# Designing a minibinder for a ThiS family protein

Target, a ThiS family protein from Planctomycetaceae: MPRVFIPPHVRRLVDGQKQIEVEGSTVEKLVSNLDAQYPGVREVLCLDGALKPGLAVAVDGSMSNRGLHQSVKQESEVHFLPAVGGG

Starting binder: SNKEEALDLAEDLADYLAAGESSYEKQKRKVNLYVAQIEYFAGGINKKKLKKEKKRLLRMLARVHKKGKKKPDKEGIKVIKDFLRFVKKELAQ

Co-folded model of the target and the binder:
């Protein structure tokens, strides 16, 4: 399963966990499955069907410009990070 | 704040490296990505010293990899802790 690293501002919603293994072949599916287990995660990470302004995603150490559409492999490491340049 | 984000990034990077659960290549990419973001958010950080600390992290990763391992030894943990201490010190100024 992909490993999602939880940003500090979301950790309270996921019982303080710093990382969670979550099924999904895209970032969107990871967020949906996280939200199904931990209600509220989607609202904190997303706005209007996209990642919130000022939030970006990196997969396996590479910043993505595809946001929620970014593909994810079974062994991928996924990070939600502040967007560089303030959006 | 930008200082809070730089500190969060440094703490997350330290935890990630200390856990040693990822491949050498993923760890190198993470170091490069996170140090660049720390430099951006910590606008007053000494860039030359930050680059020096980044090199120490990368050399530590290379050493762990050459030994056929993923987890740092006590010396590797010290390098990681020194990096985190450096960032905290720079942000406190």
């Amino acid at each position: 399963m992909p490993r999602v690293f939880i940003p500090p501002h979301v950790r309270r919603l996921v019982d303080g966990q710093k990382q969670i293994e979550v099924e999904g072949s895209t970032v969107e599916k990871l967020v949906s499955n996280l939200d199904a287990q931990y209600p509220g995660v989607r609202e904190v990470l997303c706005l209007d069907g996209a990642l919130k302004p000022g939030l970006a995603v990196a997969v396996d150490g590479s910043m993505s410009n595809r946001g929620l559409h970014q593909s994810v492999k079974q062994e991928s490491e996924v990070h939600f990070l502040p967007a560089v340049g303030g959006g | 704040s930008n200082k809070e984000e730089a500190l969060d990034l440094a703490e997350d990077l330290a935890d990630y490296l200390a856990a040693g659960e990822s491949s050498y290549e993923k760890q190198k990419r993470k170091v490069n990505l996170y140090v660049a973001q720390i430099e951006y958010f910590a606008g007053g950080i000494n860039k030359k010293k930050l680059k020096k600390e980044k090199k120490r992290l990368l050399r530590m990763l290379a050493r762990v990899h050459k030994k056929g391992k993923k987890k740092p030894d006590k010396e590797g943990i010290k390098v990681i802790k020194d990096f985190l201490r450096f960032v905290k010190k720079e942000l406190a100024q």

All structures and binding effects here are computed estimates, untested by experiment.

## Step 1

Binder Glu21 forms a salt bridge with target Arg3, Ser22 hydrogen-bonds to target Glu77, and Leu33 rests against target Gly61, Met63 and Leu81. Do E21L, S22A and L33F strengthen or weaken the complex?

Result: They are predicted to weaken it, so the start remains the working design. No reliable binding arrangement emerges, though neither leucine nor alanine can reproduce those polar contacts.

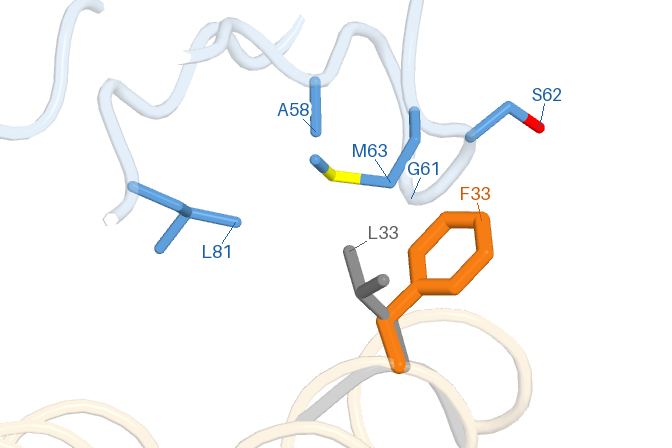
L33F overlaid on the earlier pose near target Gly61, Met63 and Leu81, with the old side chain gray, the new orange and target residues blue. Dashes in these pictures mark polar contacts in a single prediction; the text follows the consensus of the predictions, so the two can differ.

## Step 2

Binder Glu5 touches target Pro82, Glu21 pairs with target Arg3, and binder Glu75 has no steady target contact. Would E5I, E21R and E75K change binding?

Result: No, predicted binding is essentially the same, and they are not kept. The modeled arrangement is too uncertain to explain why.

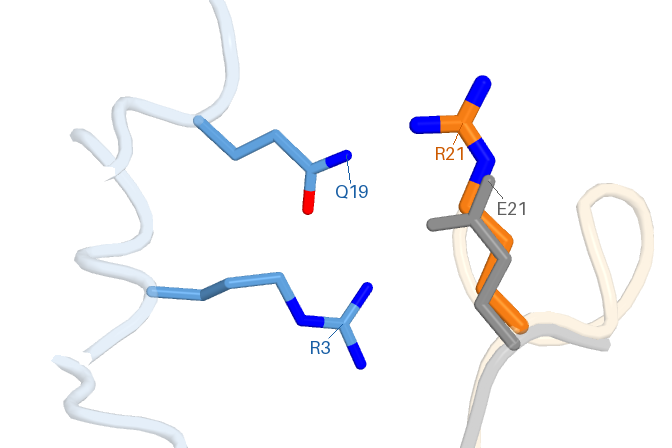
E21R near target Arg3 and Gln19.

## Step 3

Binder Glu5 touches target Pro82, while Lys26 pairs with target Asp60 and hydrogen-bonds to the target's Glu75 backbone. Is binding impaired by E5I and K26Q?

Result: Not at all; predicted binding is enhanced, and both join the working design. Ile5 still meets Pro82, and Gln26 keeps the backbone bond while trading the salt bridge for contact with target Glu77. Isoleucine may suit proline's nonpolar ring better, but neither mutation is tested alone.

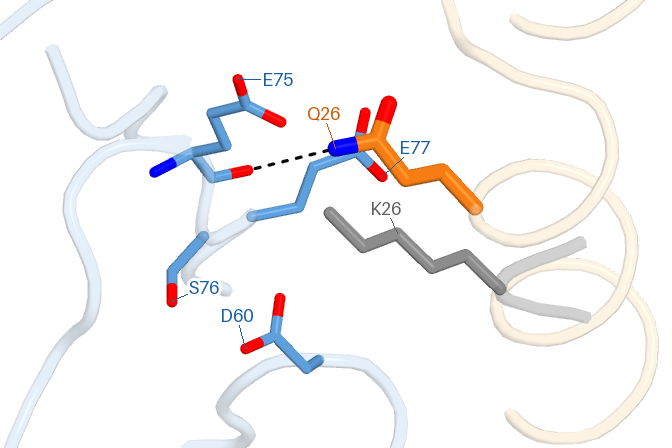
K26Q near target Asp60, Glu75 and Glu77.

## Step 4

Binder Lys30 lies against target His79 and hydrogen-bonds to it; binder Ala19 and Glu53 make no lasting target contact. Do A19N, K30I and E53Y strengthen or weaken the complex?

Result: They greatly strengthen the modeled complex, and all are carried forward. Of the new residues, only Ile30 steadily touches the target, at His79. Binder Tyr16 also gains contact with His79, Gln26 shifts its hydrogen bond to target Asp60, and Glu21 pairs with target Arg3. Removing a charge beside His79 may help, though the credit cannot be divided.

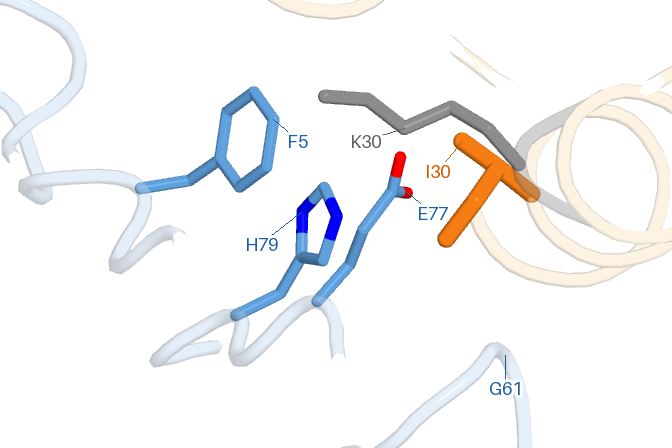
K30I near target Phe5, Glu77 and His79.

## Step 5

Binder Tyr16 contacts target Phe5 and His79 and hydrogen-bonds to Glu77; binder Tyr34 contacts target Leu81 and hydrogen-bonds to His79. Would Y16L and Y34H make the binder bind differently?

Result: Yes, far more weakly by prediction, so they are dropped. Leu16 and His34 retain some packing but lose those hydrogen bonds, suggesting that the tyrosines' reach and hydroxyls matter.

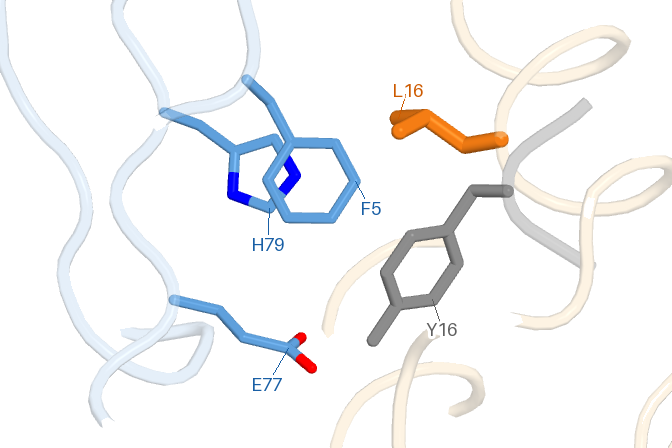
Y16L near target Phe5, Glu77 and His79.

## Step 6

Binder Asp15 forms a salt bridge with target Lys18, and Phe41 sits against target Pro82 and Val84. Is binding impaired by D15S and F41Y?

Result: Yes, predicted binding is impaired. Ser15 only grazes Lys18, while Tyr41 exchanges Val84 contact for a hydrogen bond to the target's Ala83 backbone. That bond may not repay the lost charge pair and packing.

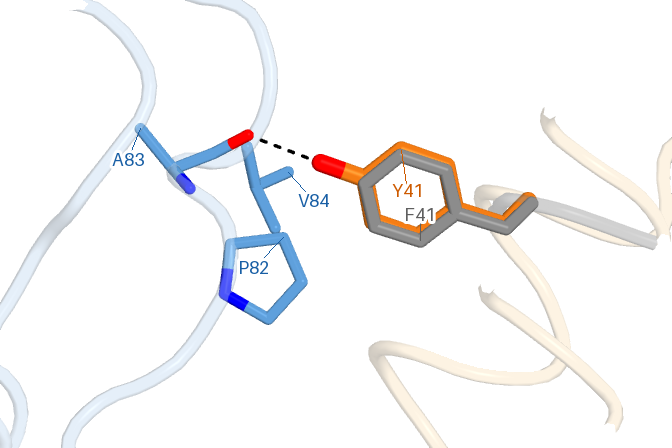
F41Y near target Pro82, Ala83 and Val84.

## Step 7

Binder Glu21 pairs with target Arg3 and hydrogen-bonds to target Gln19; Ile30 touches target His79. Do E21Y and I30L strengthen or weaken the complex?

Result: They sharply weaken the predicted complex. Leu30 still meets His79, and Tyr21 lies against target Phe5 and Gln19. The salt bridges to target Arg3 and Lys18 disappear, probably outweighing the added packing.

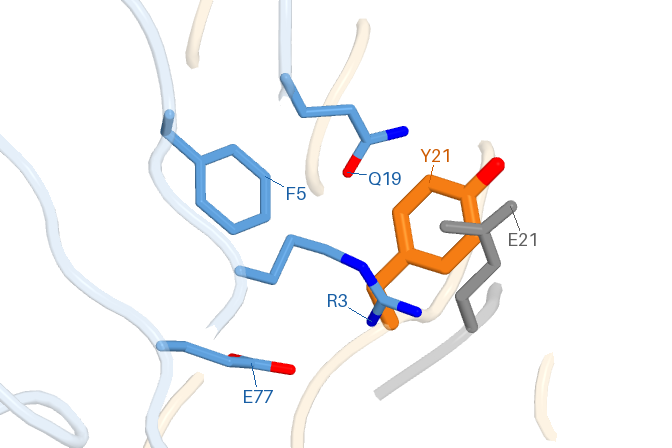
E21Y near target Arg3, Phe5 and Gln19.

## Step 8

Binder Asp12 pairs with target Arg11, Leu33 contacts target Met63 and Leu81, and Tyr34 hydrogen-bonds to target His79. Would D12E, L33M and Y34F alter binding?

Result: Yes, computed binding is much weaker. Met33 reaches more of the target, but Glu12 loses the salt bridge despite keeping its charge, and Phe34 packs without the hydrogen bond. Precise polar contacts may matter more here than extra surface.

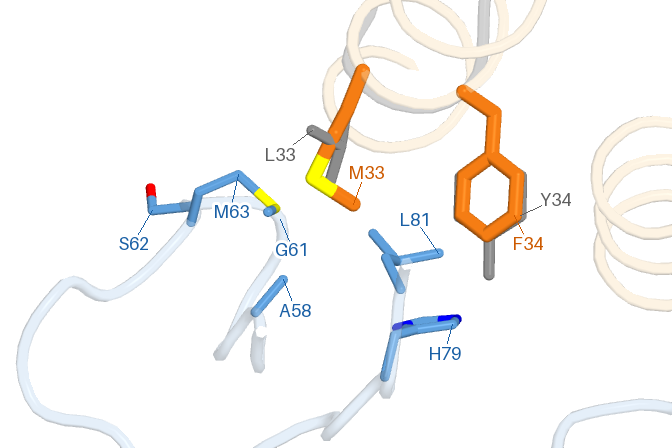
L33M and Y34F near target Met63, His79 and Leu81.

## Step 9

Binder Asp8 touches target Pro8, Gln26 hydrogen-bonds to target Asp60, and Tyr34 spans target His79 and Leu81. Is binding impaired by D8N, Q26R and Y34D?

Result: Yes, severely, in the model. Asn8 keeps its contact and Arg26 gains a salt bridge with Asp60, but Asp34 merely brushes Leu81. A short, charged side chain probably suits this largely nonpolar patch poorly.

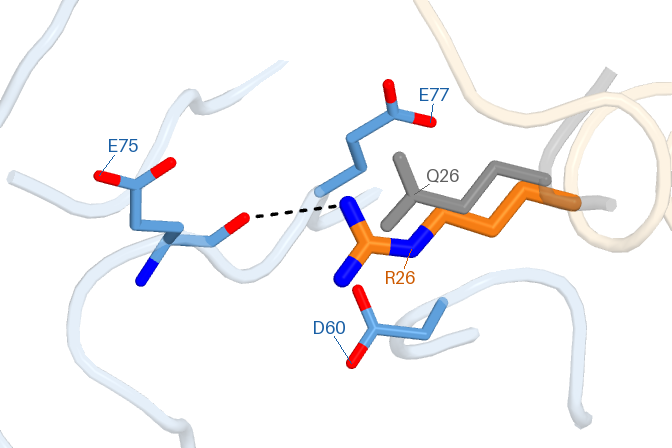
Q26R near target Asp60, Glu75 and Glu77.

## Step 10

Binder Tyr16 engages target Phe5, Glu77 and His79; Tyr40 touches target Val84 and hydrogen-bonds to the neighboring Gly85 backbone. Do Y16R and Y40H strengthen or weaken the complex?

Result: They are expected to weaken it greatly. The bonds to Glu77 and Gly85 vanish, and Arg16 brings positive charge close to target Arg11, likely causing repulsion.

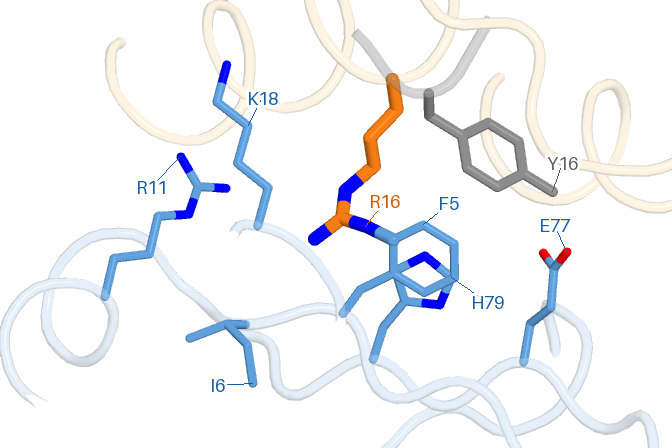
Y16R near target Phe5, Arg11, Glu77 and His79.

## Step 11

Binder Ile30 touches target His79, Gln37 engages target Leu81 and the Pro82 backbone, and Tyr40 meets target Val84 and Gly85. Would I30S, Q37K and Y40N change binding?

Result: No, predicted binding is about the same, and the working design stands. Ser30 makes little contact, Lys37 keeps the backbone hydrogen bond and reaches target Met63, and Asn40 retains Val84. New contacts elsewhere may compensate, or losing lysine at binder position 30 may matter more than having isoleucine.

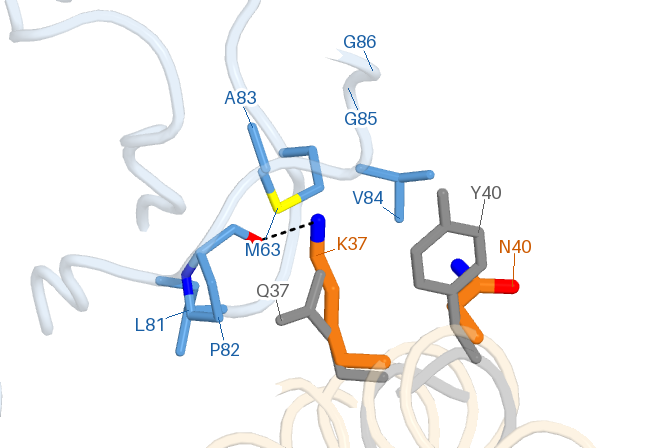
Q37K and Y40N near target Met63, Pro82 and Val84.

## Step 12

Binder Glu21 pairs with target Arg3, Leu33 contacts target Met63 and Leu81, and Tyr34 bonds to target His79. Is binding impaired by E21Q, L33P and Y34H?

Result: Yes, modeled binding is heavily impaired. Gln21 hydrogen-bonds to Arg3 without the charge pairing, Pro33 scarcely reaches Leu81, and His34 loses His79. Proline may also disturb the binder's second helix.

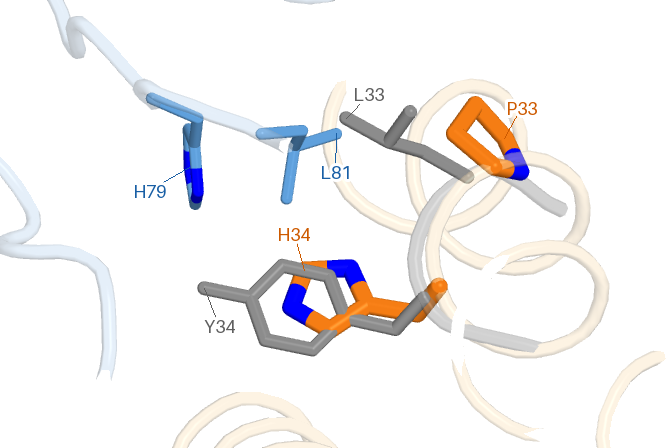
L33P and Y34H near target His79 and Leu81, with the old binder overlaid on the new pose.

## Step 13

Binder Ile5 touches target Pro82, and Tyr40 engages target Val84 and Gly85. Do I5M and Y40H strengthen or weaken the complex?

Result: They are predicted to do neither and are not kept. Met5 and His40 preserve the Pro82 and Val84 contacts, and the lost Gly85 hydrogen bond seems dispensable. This points to Y16R as the main cost in step 10.

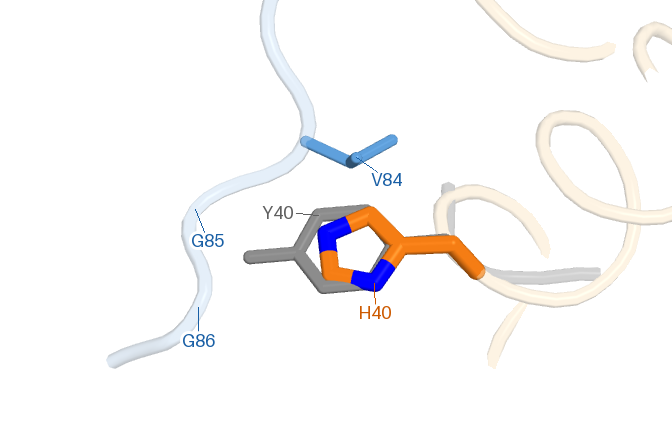
Y40H near target Val84 and Gly85.

## Step 14

Binder Ile5 and Phe41 contact target Pro82, with Phe41 also reaching Val84; binder Ser22 hydrogen-bonds to target Arg3 and Glu77. Would I5Y, S22M and F41K alter binding?

Result: Yes, predicted binding is far weaker. Tyr5 and Lys41 still meet Pro82, but Met22 swaps the polar contacts for target Phe5. Binder Tyr16 loses target Glu77 and His79, perhaps crowded out by methionine.

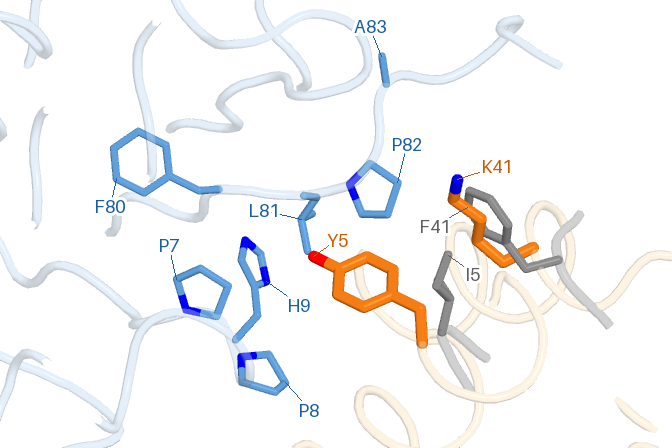
F41K and I5Y near target Pro8 and Pro82.

## Step 15

Binder Asp15 pairs with target Lys18, Ser22 bonds to target Arg3 and Glu77, and Gln37 bonds to the target's Pro82 backbone. Is binding impaired by D15N, S22D and Q37L?

Result: Yes, predicted binding falls steeply. With no dependable model of the complex, reasons are tentative: Asn15 lacks charge, Asp22 could repel Glu77, and Leu37's side chain cannot hydrogen-bond.

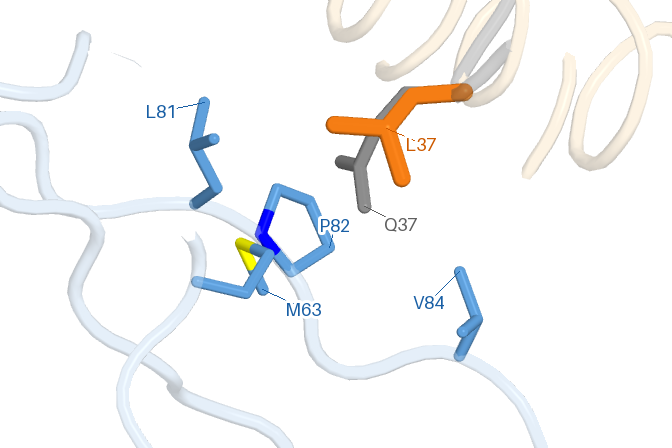
Q37L overlaid on the earlier pose near target Leu81 and Pro82.

## Step 16

Binder Leu9 skims target Leu81 and Pro82, while Tyr16 engages target Phe5, Glu77 and His79. Do L9N and Y16D strengthen or weaken the complex?

Result: They are computed to weaken it greatly. The binder's placement is uncertain, but Asp16 would plausibly sacrifice aromatic packing and repel Glu77.

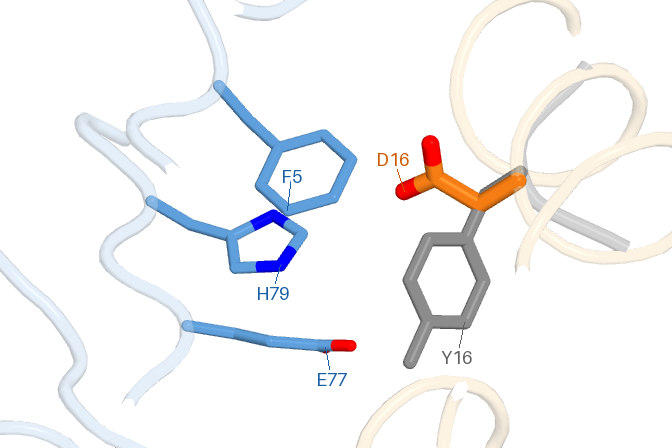
Y16D overlaid on the earlier pose near target Phe5, Glu77 and His79.

## Step 17

Binder Gln26 hydrogen-bonds to target Asp60, Arg29 touches target Gly61, and Gln37 engages target Leu81 and Pro82. Would Q26L, R29Y and Q37G change binding?

Result: Yes, modeled binding is much weaker. Leu26 touches Asp60 without bonding, while Tyr29 and Gly37 make only glancing contact. Lost hydrogen bonds probably contribute, and glycine may loosen the helix.

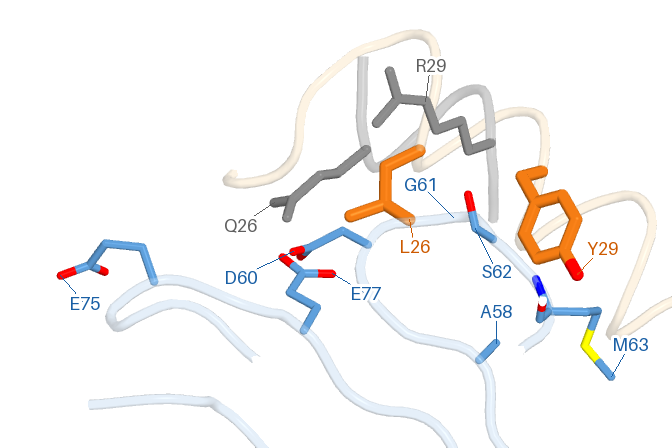
Q26L and R29Y near target Asp60, Gly61 and Glu77.

## Step 18

Binder Leu9 lightly contacts target Leu81 and Pro82; Tyr16 rests against target Phe5 and His79 and hydrogen-bonds to Glu77. Is binding impaired by L9I and Y16F?

Result: Yes, a large loss is predicted. Ile9 settles against Pro82, but Phe16 retains only Phe5. Tyrosine's hydroxyl may hold the ring in place, although L9I could also contribute.

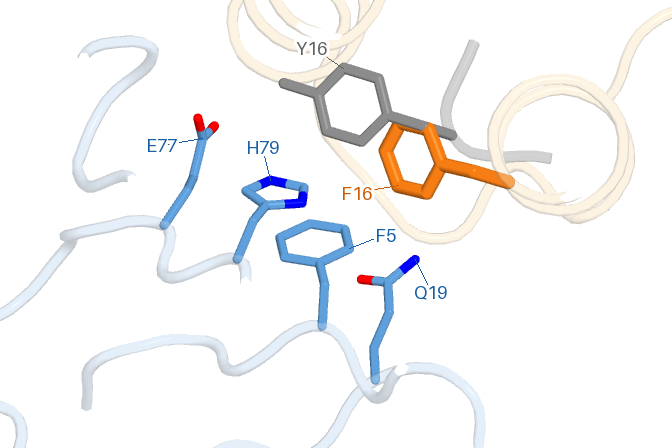
Y16F near target Phe5, Glu77 and His79.

## What the target wants

The best design comes from step 4. It carries E5I, A19N, K26Q, K30I and E53Y and is predicted to bind far more strongly than the start.

Final binder: SNKEIALDLAEDLADYLANGESSYEQQKRIVNLYVAQIEYFAGGINKKKLKKYKKRLLRMLARVHKKGKKKPDKEGIKVIKDFLRFVKKELAQ

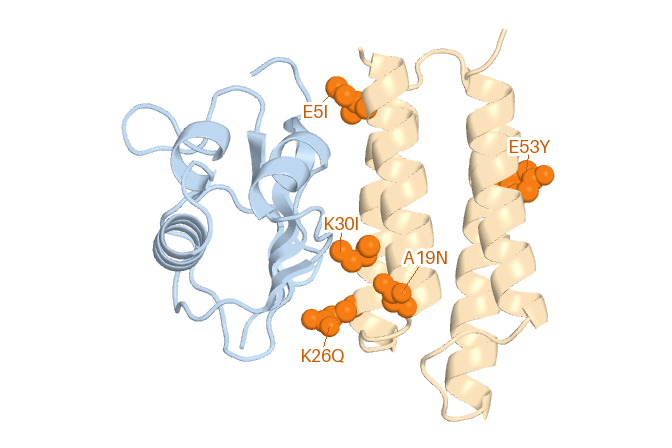
The final complex, with the target pale blue, the binder pale orange and side chains changed from the start as orange spheres.

The predictions favor binder tyrosines at 16 and 34, which combine ring packing with hydrogen bonds to target Glu77 and His79, respectively. Every variant replacing either fares far worse, though always alongside other mutations. Around them, the models favor acidic binder residues Asp12, Asp15 and Glu21 facing target Arg11, Lys18 and Arg3, a small polar Ser22, and uncharged side chains at 26 and 30.

Nonpolar binder residues at 5, 33 and 41 appear to suit the target's Met63, Leu81, Pro82 and Val84 surface, along with a hydrogen-bond donor at 37. Binder positions 5, 30, 37 and 40 tolerate some variation. The predictions argue against removing the central tyrosines' hydroxyls, trading the loop's polar contacts at 21 and 22 for bulk, placing charge at 16 or 34, and putting proline or glycine in the second helix.